The starting design is an antibody Fv with no well-defined predicted position on its target, a T6SS effector phospholipase Tle3 domain-containing protein from Gammaproteobacteria. All structures and outcomes here are a model's expectations and may not reflect real binding.

Target: LFLWLHIQHMNPTNDRQVYACPPRPYYVVAALRLAKLVAAIRSKQADVPVTIVCHSQGNMIGMAAAFLGDQLDPVTDAAGKTGRCVADNYVLC

Starting design: VH: EVQLVESGGGLVQPGGSLRLSCAASGYTSSLQIINWVRQAPGKGLEWVGDILPNYGVTNYNQNFKDRFTISRDKSKNTAYLQMNSLRAEDTAVYYCARESVGRPAPFAIAYWGQGTLVTVSS VL: DIQMTQSPSSLSASVGDRVTITCRASESDYDSDVYLLNWFQQKPGKAPKLLIYSDHRLESGVPSRFSGSGSGTDFTLTISSLQPEDFATYYCHQAGVDGSAFGQGTKVEIK

A model of the two together, with the target as the first chain:
């Protein structure tokens, strides 16, 4: 449901052609949301396995989220363990 | 060091409009989020909304969504809060505050301005 | 929208007391959003100051007598030995991707 909502707003081929400058912010917002979500999850439990499943138009969003998440500092959970803000797997369908 | 300065507060009549500015300086990241937070006299903090200034993307507290608009001027490193159809209950100190998604303090609202007072009164 | 219920609304304490403030987050109907809890201190006429972020992390320059913890939807701020400069109002704040919310505040006063 979460990915459905963002993927619907992030249909780049349709919007890029209509706007002189397509709404590229939707890609960045969706990617930032995914990276921030991984960071929030890992801030609660640093070693939790995370898999992000992307499909169709969302594949670019998934790759962008991995890139943005890699630029974030590792987070630390209450047990003192650190975790990266990048998911363990990105499944591009 | 990061500095945030609000301006544009003042006295306005009910039904009026006012635009607040939040000028940011110092270290900035492309992933910054600028928040607007208000505090009515004697009351607690209330989140108004935020903006990702490099991309112009906004989120709003639903209570303000119809009357308030957050925007930015990328060339001036400035965010704005446009307030329309003001009511007496909108009287508050308005703060801007920075949430950093990048380094060194991701997901924290560590940097706050001094606030600007908006008074809505006849 | 997120709702934060903070308690108590006020308390009186003496220097050296151990103070605990609690905050309860409304549960989300959607698993797609994960929130992080922050704690702020505010003195009269001043902007809020971040004390704790990511539920438990101490902000730079904040004394170690401050600590945060949480389990499920229940979170606490603890001041292990209250100092004169700690008399202030404290707010919890839940931050997420789609927005945030503050608790109503806890005023800590001199007994």
């Amino acid at each position: 449901l979460f990915l459905w909502l963002h993927i619907q707003h992030m249909n780049p081929t349709n919007d890029r052609q209509v706007y002189a400058c397509p709404p590229r912010p939707y890609y960045v917002v969706a990617a930032l949301r995914l990276a921030k979500l991984v960071a929030a999850i890992r801030s609660k439990q640093a070693d939790v396995p995370v898999t992000i499943v992307c499909h169709s138009q969302g594949n670019m969003i998934g790759m962008a989220a991995a890139f943005l998440g890699d630029q974030l500092d590792p987070v630390t959970d209450a047990a003192g363990k650190t975790g990266r803000c990048v998911a363990d797997n990105y499944v591009l369908c | 060091e990061v500095q945030l300065v609000e301006s544009g507060g003042g006295l306005v009549q009910p039904g009026g409009s006012l635009r607040l500015s939040c000028a940011a300086s110092g270290y900035t990241s492309s992933l910054q989020i600028i928040n607007w937070v208000r505090q009515a006299p004697g009351k607690g903090l209330e989140w108004v909304g935020d903006i990702l200034p490099n991309y112009g993307v906004t989120n709003y507290n639903q209570n303000f969504k119809d009357r308030f608009t957050i925007s930015r001027d990328k060339s001036k490193n400035t965010a704005y809060l446009q307030m329309n159809s003001l009511r007496a209950e909108d009287t508050a100190v308005y703060y801007c505050a920075r949430e950093s998604v990048g380094r060194p303090a991701p997901f924290a609202i560590a940097y706050w301005g001094q606030g600007t007072l908006v008074t809505v009164s006849s | 929208d997120i709702q934060m219920t903070q308690s108590p609304s006020s308390l009186s304490a003496s220097v050296g007391d151990r103070v605990t403030i609690t905050c309860r987050a409304s549960e989300s109907d959607y698993d797609s959003d994960v929130y992080l809890l922050n704690w702020f201190q505010q003195k009269p006429g001043k902007a809020p100051k971040l004390l704790i972020y990511s539920d438990h992390r101490l902000e730079s320059g904040v004394p170690s007598r401050f600590s945060g913890s949480g389990s499920g939807t229940d979170f606490t701020l603890t001041i292990s030995s209250l100092q004169p400069e700690d008399f202030a109002t404290y707010y919890c704040h839940q931050a997420g991707v789609d927005g945030s919310a503050f608790g109503q505040g806890t005023k800590v006063e001199i007994k």

Numbering is sequential along each chain, and residues not marked VH or VL belong to the target. Each mutant is made from the working design, the best so far, and replaces it only if predicted to be better.

## CDR-H3, L2 and L3

The first mutant has histidine in place of VH Phe107, arginine in place of VL Ser54 and alanine in place of VL Val97, none of which has a defined contact. It is likely a poorer binder than the starting design. Its position is also unresolved, leaving no contacts to explain the decline.

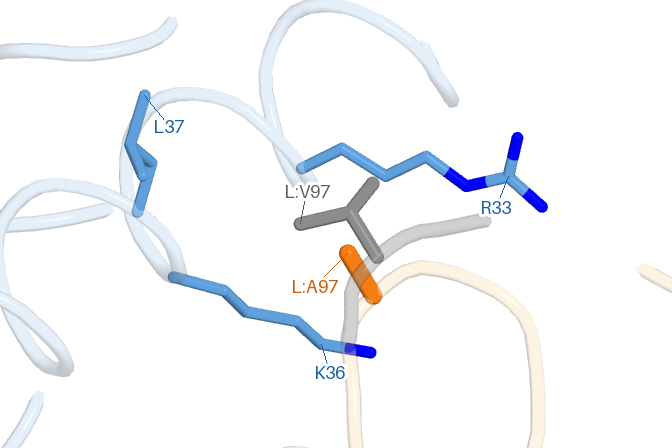
Alanine in place of VL Val97 with target Arg33, Lys36 and Leu37; old side chains are gray, new ones orange and target residues blue. The close-ups each come from a single predicted structure, whose polar contacts are dashed; a bond that most other predictions lack is treated as absent in the text.

## CDR-H3 and L1

Tryptophan in place of VH Glu99, lysine in place of VH Phe107 and valine in place of VL Ser32 again alter residues without known partners. Predicted affinity is essentially unchanged. VL Val32 grazes Leu37 and neither new VH residue makes a lasting contact, so they appear to add little.

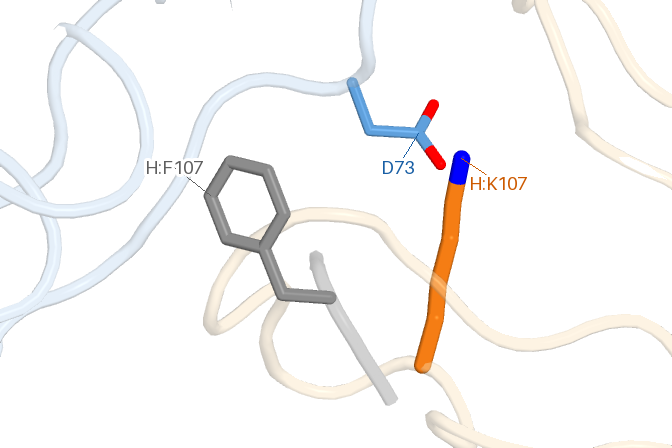
Lysine in place of VH Phe107 with target Asp73, the old binder laid onto the new pose.

## CDR-H2 and L1

This mutant carries glycine in place of VH Tyr55 and tyrosine in place of VL Leu36, neither previously assigned a contact. Judged against the working design, it confers diminished predicted binding. No reliable arrangement emerges to show why.

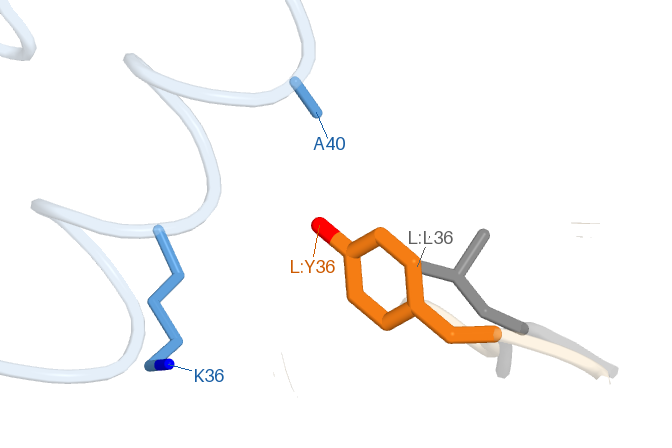
Tyrosine in place of VL Leu36 with target Lys36 and Ala40, the old binder laid onto the new pose.

## CDR-H1, L1 and L2

Isoleucine in place of VH Leu31, tyrosine in place of VL Ser32 and lysine in place of VL His56 also change residues with undefined contacts. The result is a probable improvement, and becomes the working design. VH Ile31 rests against Leu72, VL Tyr32 against His9 and VL Lys56 against Ala78. This packing may help settle the antibody, though the individual contributions cannot be separated.

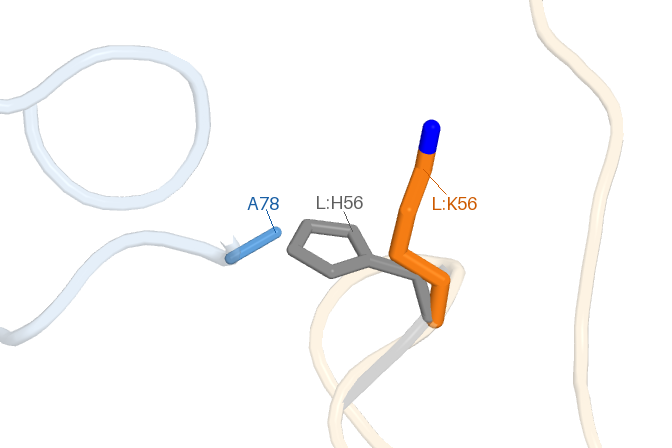
Lysine in place of VL His56 with target Ala78, the old binder laid onto the new pose.

## The CDR-H3 prolines

Next come glycine in place of VH Pro104, which brushes Thr76, and isoleucine in place of VH Pro106, which lies against Ala39 and Ala40. With both in place, the binder is predicted to outperform the working design, and is carried forward.

VH Gly104 hydrogen-bonds to Thr76 backbone to backbone, while VH Ile106 packs against Ala39 and Val75. As the antibody shifts, VH Tyr55 reaches Leu68 and VL Val97 gains a backbone hydrogen bond to Lys36, although VL Leu36 leaves Ala40. Proline restricts the backbone and lacks an amide hydrogen, so removing the pair may let the loop fit the target's strand.

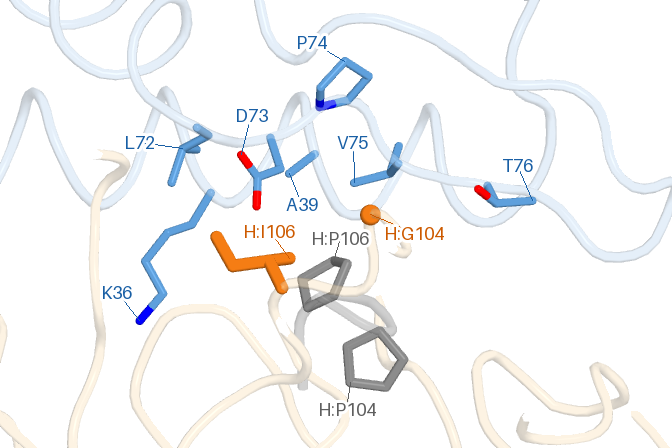
Glycine in place of VH Pro104 and isoleucine in place of VH Pro106, with target Ala39, Val75 and Thr76.

## VH 55 and VL 56

This mutant has arginine in place of VH Tyr55, which contacts Val28 and Leu68, and serine in place of VL Lys56, which contacts Ala78. It is likely on par with the working design. VH Arg55 retains only Val28, and VL Ser56 scarcely reaches Ala78, suggesting that the lost packing is dispensable here.

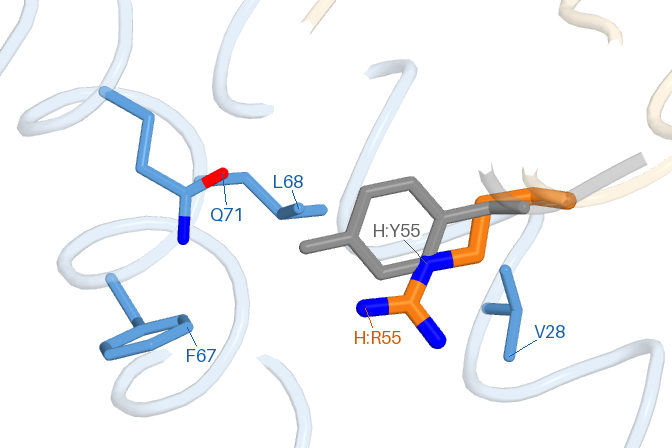
Arginine in place of VH Tyr55 with target Val28, Leu68 and Gln71.

## VL 37, 57 and 96

Glutamate in place of VL Arg57, which packs against Thr76, accompanies methionine in place of VL Leu37 and arginine in place of VL Gly96, neither in steady contact. Together they sharply decrease predicted affinity.

VL Met37 remains unengaged, VL Glu57 skims Thr76 and Asp77, and VL Arg96 skims Lys36, each of the last two meeting a like charge. New polar contacts form from VH, but the backbone bonds of VH Gly104 and VL Val97 disappear, as does the salt bridge between VL Asp98 and Arg33. Repulsion or crowding could be responsible.

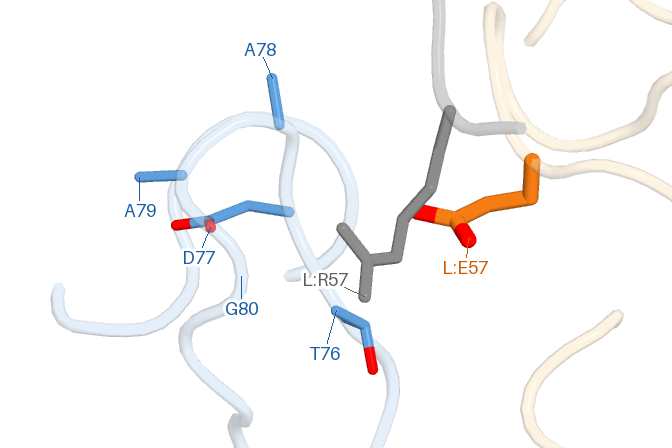
Glutamate in place of VL Arg57 with target Thr76, Asp77 and Ala78.

## VH 55 alone

The sole mutation is tryptophan in place of VH Tyr55, the partner of Val28 and Leu68. Judged against the working design, it confers no appreciable change in predicted binding. The larger ring keeps both partners and adds Leu32, but VH Leu52 loses Leu32, so packing seems merely to be redistributed.

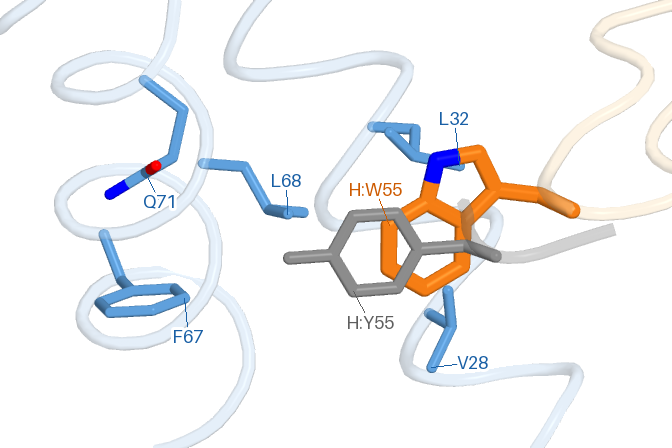
Tryptophan in place of VH Tyr55 with target Val28, Leu32 and Leu68.

## VH 105

Glycine in place of VH Ala105 alters a residue with no persistent target contact. It is a probable improvement and joins the working design.

VH Gly105 only brushes Pro74 and Val75, but its neighbours exchange partners: VH Ile106 moves from Ala39 to Lys36, and VH Phe107 does the reverse. VL Leu36 regains Ala40. VH Gly104 still hydrogen-bonds to Thr76, though no longer backbone to backbone. The benefit is probably indirect, with a more pliable loop seating its hydrophobic side chains better.

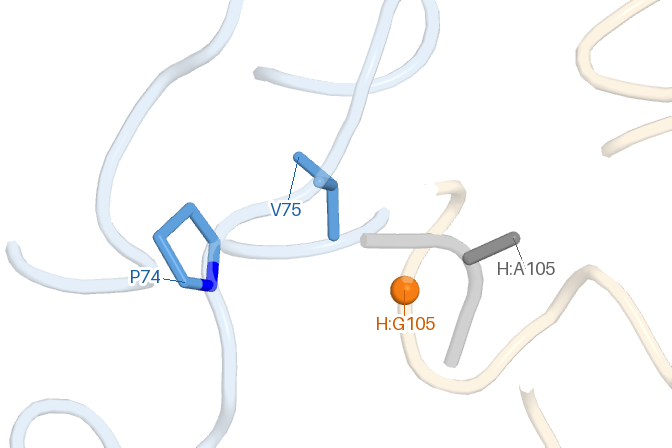
Glycine in place of VH Ala105 with target Pro74 and Val75.

## VH 30, VH 102 and VL 57

Glutamate in place of VH Ser30 and leucine in place of VH Gly102 change residues that hydrogen-bond to Asp73. Asparagine in place of VL Arg57 changes one now lying against Ala78 and Gly80. With these in place, the binder is predicted to underperform the working design badly.

VH Glu30 just reaches Phe67, VH Leu102 merely grazes Asp73, and VL Asn57 bonds to the Thr76 backbone. VH Ile31 and VH Tyr55 both lose Gln71. Forfeiting the hydrogen bonds to Asp73 plausibly loosens this edge of the interface.

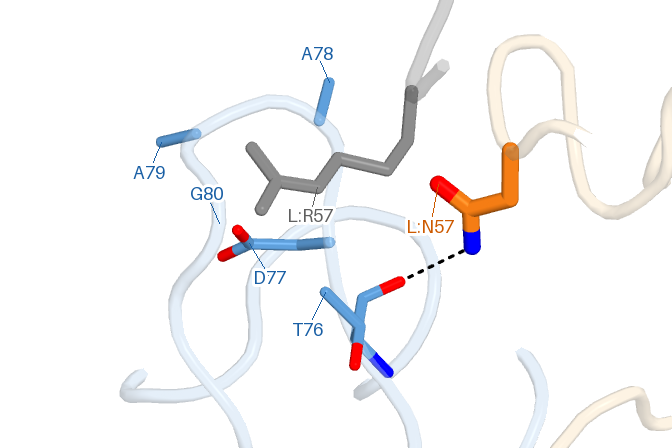
Asparagine in place of VL Arg57 with target Thr76, Ala78 and Gly80.

## VH 52, 100 and 104

This mutant has tyrosine in place of VH Leu52, which packs against Leu32; asparagine in place of VH Ser100, which brushes Asp73; and tyrosine in place of VH Gly104, which bonds to Thr76. It is likely a much poorer binder than the working design.

VH Tyr52 keeps Leu32, but the other new residues make no steady contact, and VH Ser30 releases Asp73. Added bulk may prevent CDR-H3 from lying close to the target.

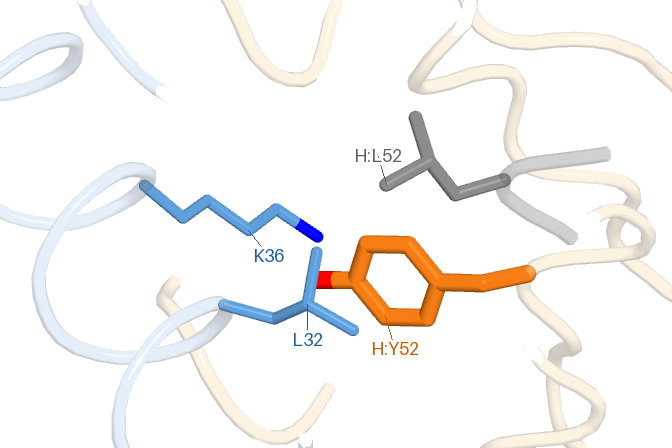
Tyrosine in place of VH Leu52 with target Leu32 and Lys36.

## VL 55

Glutamine in place of VL Asp55 changes the residue that forms a salt bridge with Lys44. This mutation greatly decreases predicted affinity, and the antibody no longer has a well-defined position. Glutamine is longer and uncharged, so the salt bridge is probably an important anchor.

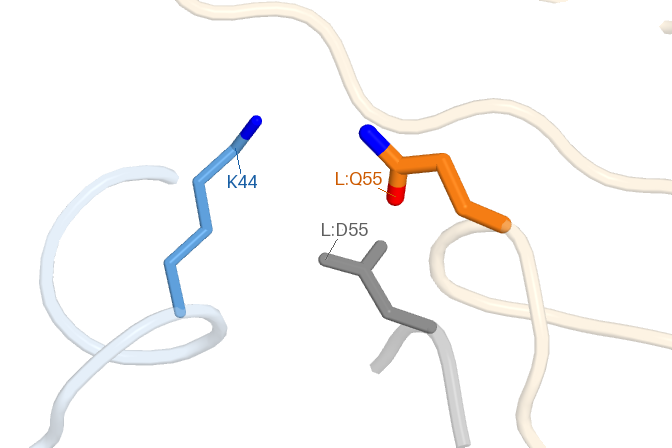
Glutamine in place of VL Asp55 with target Lys44.

## VH 102, VL 56 and VL 57

Aspartate in place of VH Gly102, which bonds to Asp73, accompanies phenylalanine in place of both VL Lys56 and VL Arg57, which share Ala78. Judged against the working design, the set confers greatly diminished predicted binding.

The antibody shifts, with VL Phe56 on Ala78 and VL Phe57 on Thr76 and Asp77. VH Asp102 only grazes Asp73, and VH Ser30 loses its bond there. Crowding or repulsion beside Asp73 may contribute, as may removing positive charges near Asp77.

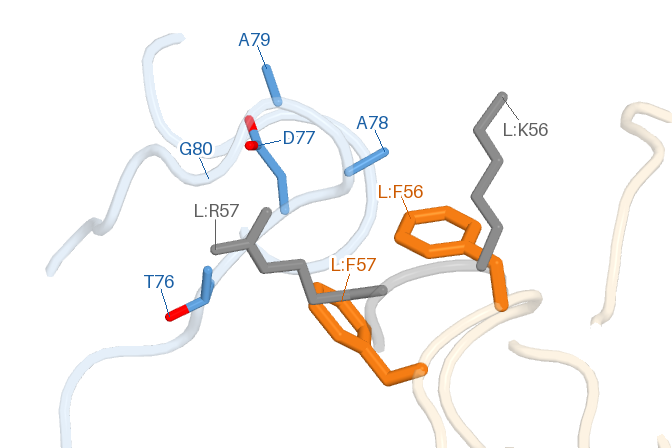
Phenylalanine in place of VL Lys56 and VL Arg57, with target Thr76, Asp77 and Ala78.

## VH 30, VL 35 and VL 57

Here the mutations are glutamate in place of VH Ser30, bonded to Asp73; phenylalanine in place of VL Tyr35, whose backbone bonds to Lys44; and aspartate in place of VL Arg57, packed against Ala78 and Gly80. The result is a probable severe impairment.

VL Phe35 preserves the backbone bond, but neither acidic residue engages the target, and the shifted antibody loses the packing of VH Ile31 on Gln71 and Leu72. Both carboxylates may be unwelcome near Asp73 and Asp77.

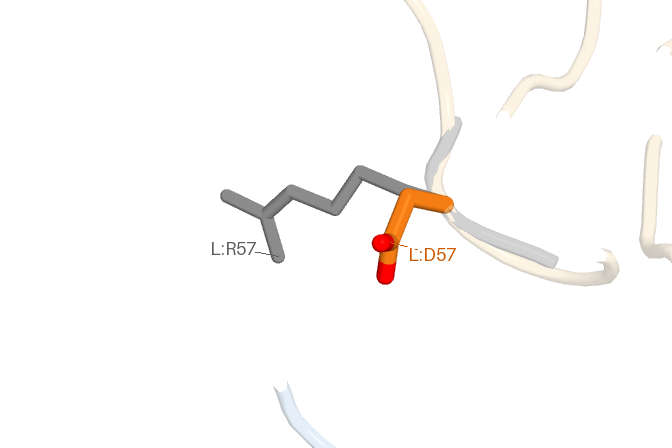
Aspartate in place of VL Arg57, the old binder laid onto the new pose, with no target residue close enough to draw.

## VH 57, VL 54 and VL 57

This mutant carries tyrosine in place of VH Val57, which contacts Val29 and Leu32; tyrosine in place of VL Ser54, which bonds to the Thr76 backbone and contacts Asp77; and histidine in place of VL Arg57, on Ala78 and Gly80. It is predicted to fall far short of the working design. No dependable placement remains. The tyrosines may overfill close-fitting sites, but no contacts are available to confirm this.

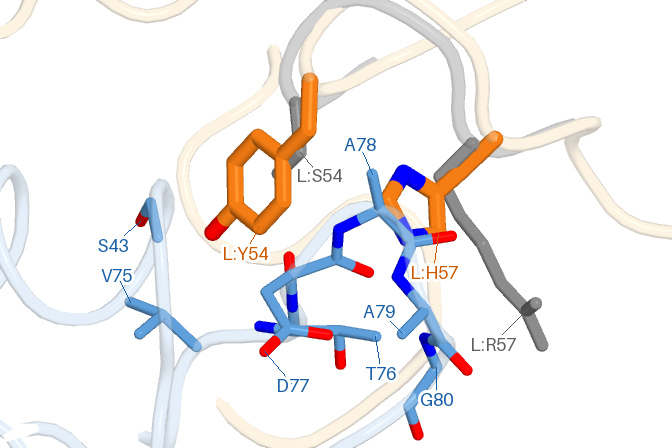
Histidine in place of VL Arg57 and tyrosine in place of VL Ser54, laid onto the earlier design's pose with target Thr76, Asp77 and Ala78.

## VL 96

Glutamine in place of VL Gly96 adds a side chain at a position that lightly touches Lys36. The mutant is likely a far poorer binder than the working design.

VL Gln96 finds no stable partner, VH Ile106 leaves Lys36, and VH Ser30 and VH Gly102 lose their bonds to Asp73. Since the earlier arginine also accompanied disruption elsewhere, glycine may be needed here for the loops to fit together.

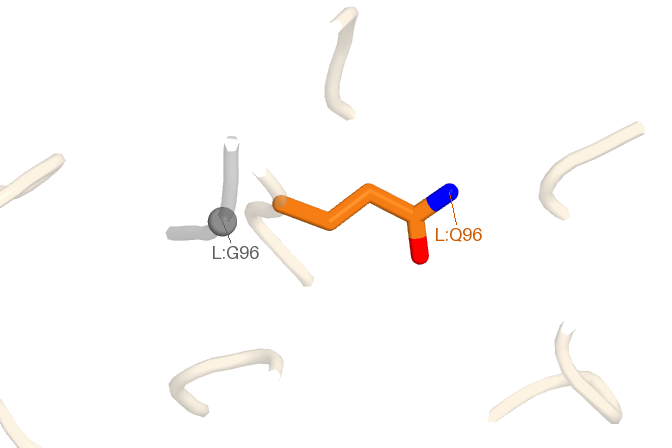
Glutamine in place of VL Gly96, with no target residue close enough to draw.

## VL 56 and 98

Arginine in place of VL Lys56, which rests on Ala78, is paired with serine in place of VL Asp98, the salt-bridge partner of Arg33. The pair markedly decreases predicted affinity.

VL Arg56 keeps Ala78, VL Arg57 takes over Thr76 from VL Tyr53, and VL Ser98 offers Arg33 only a hydrogen bond. Losing the charge pair is the likelier cause, although neither mutation is tested alone.

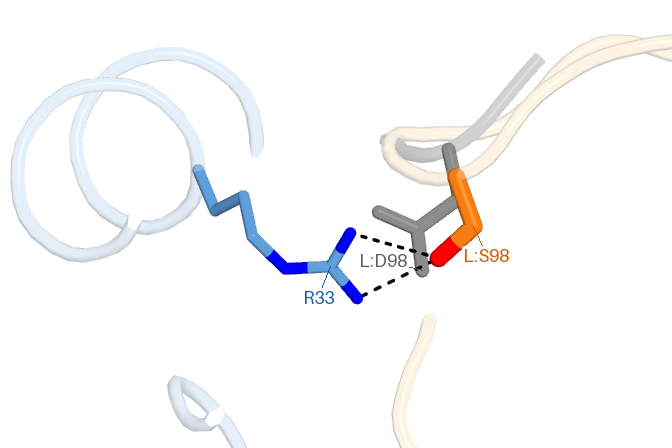
Serine in place of VL Asp98 with target Arg33.

## The resulting design

The best design overall is the VH Gly105 mutant, which also inherits VH Ile31, Gly104 and Ile106 and VL Tyr32 and Lys56. It is predicted to bind far better than the starting design, through a confidently modelled interface.

Final design: VH: EVQLVESGGGLVQPGGSLRLSCAASGYTSSIQIINWVRQAPGKGLEWVGDILPNYGVTNYNQNFKDRFTISRDKSKNTAYLQMNSLRAEDTAVYYCARESVGRGGIFAIAYWGQGTLVTVSS VL: DIQMTQSPSSLSASVGDRVTITCRASESDYDYDVYLLNWFQQKPGKAPKLLIYSDKRLESGVPSRFSGSGSGTDFTLTISSLQPEDFATYYCHQAGVDGSAFGQGTKVEIK

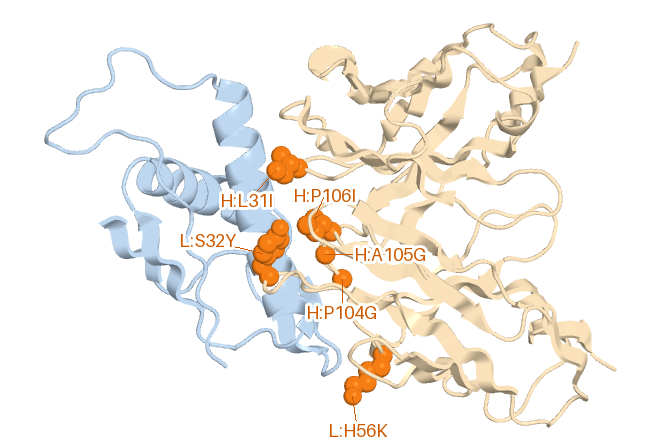
The final complex, target pale blue and binder pale orange, with side chains that differ from the start as orange spheres.

The predictions favor acidic partners for the target's basic helix residues: VL Asp55 for Lys44 and, less directly established, VL Asp98 for Arg33. Hydrophobic side chains cover the surrounding surface, with VH Leu52, Tyr55 and Val57 over Val28, Val29, Leu32 and Leu68, and VH Ile31 on Gln71 and Leu72. VH Ile106 and Phe107 and VL Val34, Leu36 and Val97 line the helix from Arg33 to Lys44. Extra bulk at VH 55 brings no predicted gain.

Along Asp73 to Gly80, they favor small hydrogen-bonding residues (VH Ser30, Gly102 and Gly104, and VL Ser54), a flexible CDR-H3 with glycine at VH 105, and arginine at VL 57, although that arginine is never replaced in isolation. They argue against acidic residues facing Asp73 or Asp77, large side chains in place of the CDR-H3 glycines or VL Gly96, and neutralizing either salt bridge.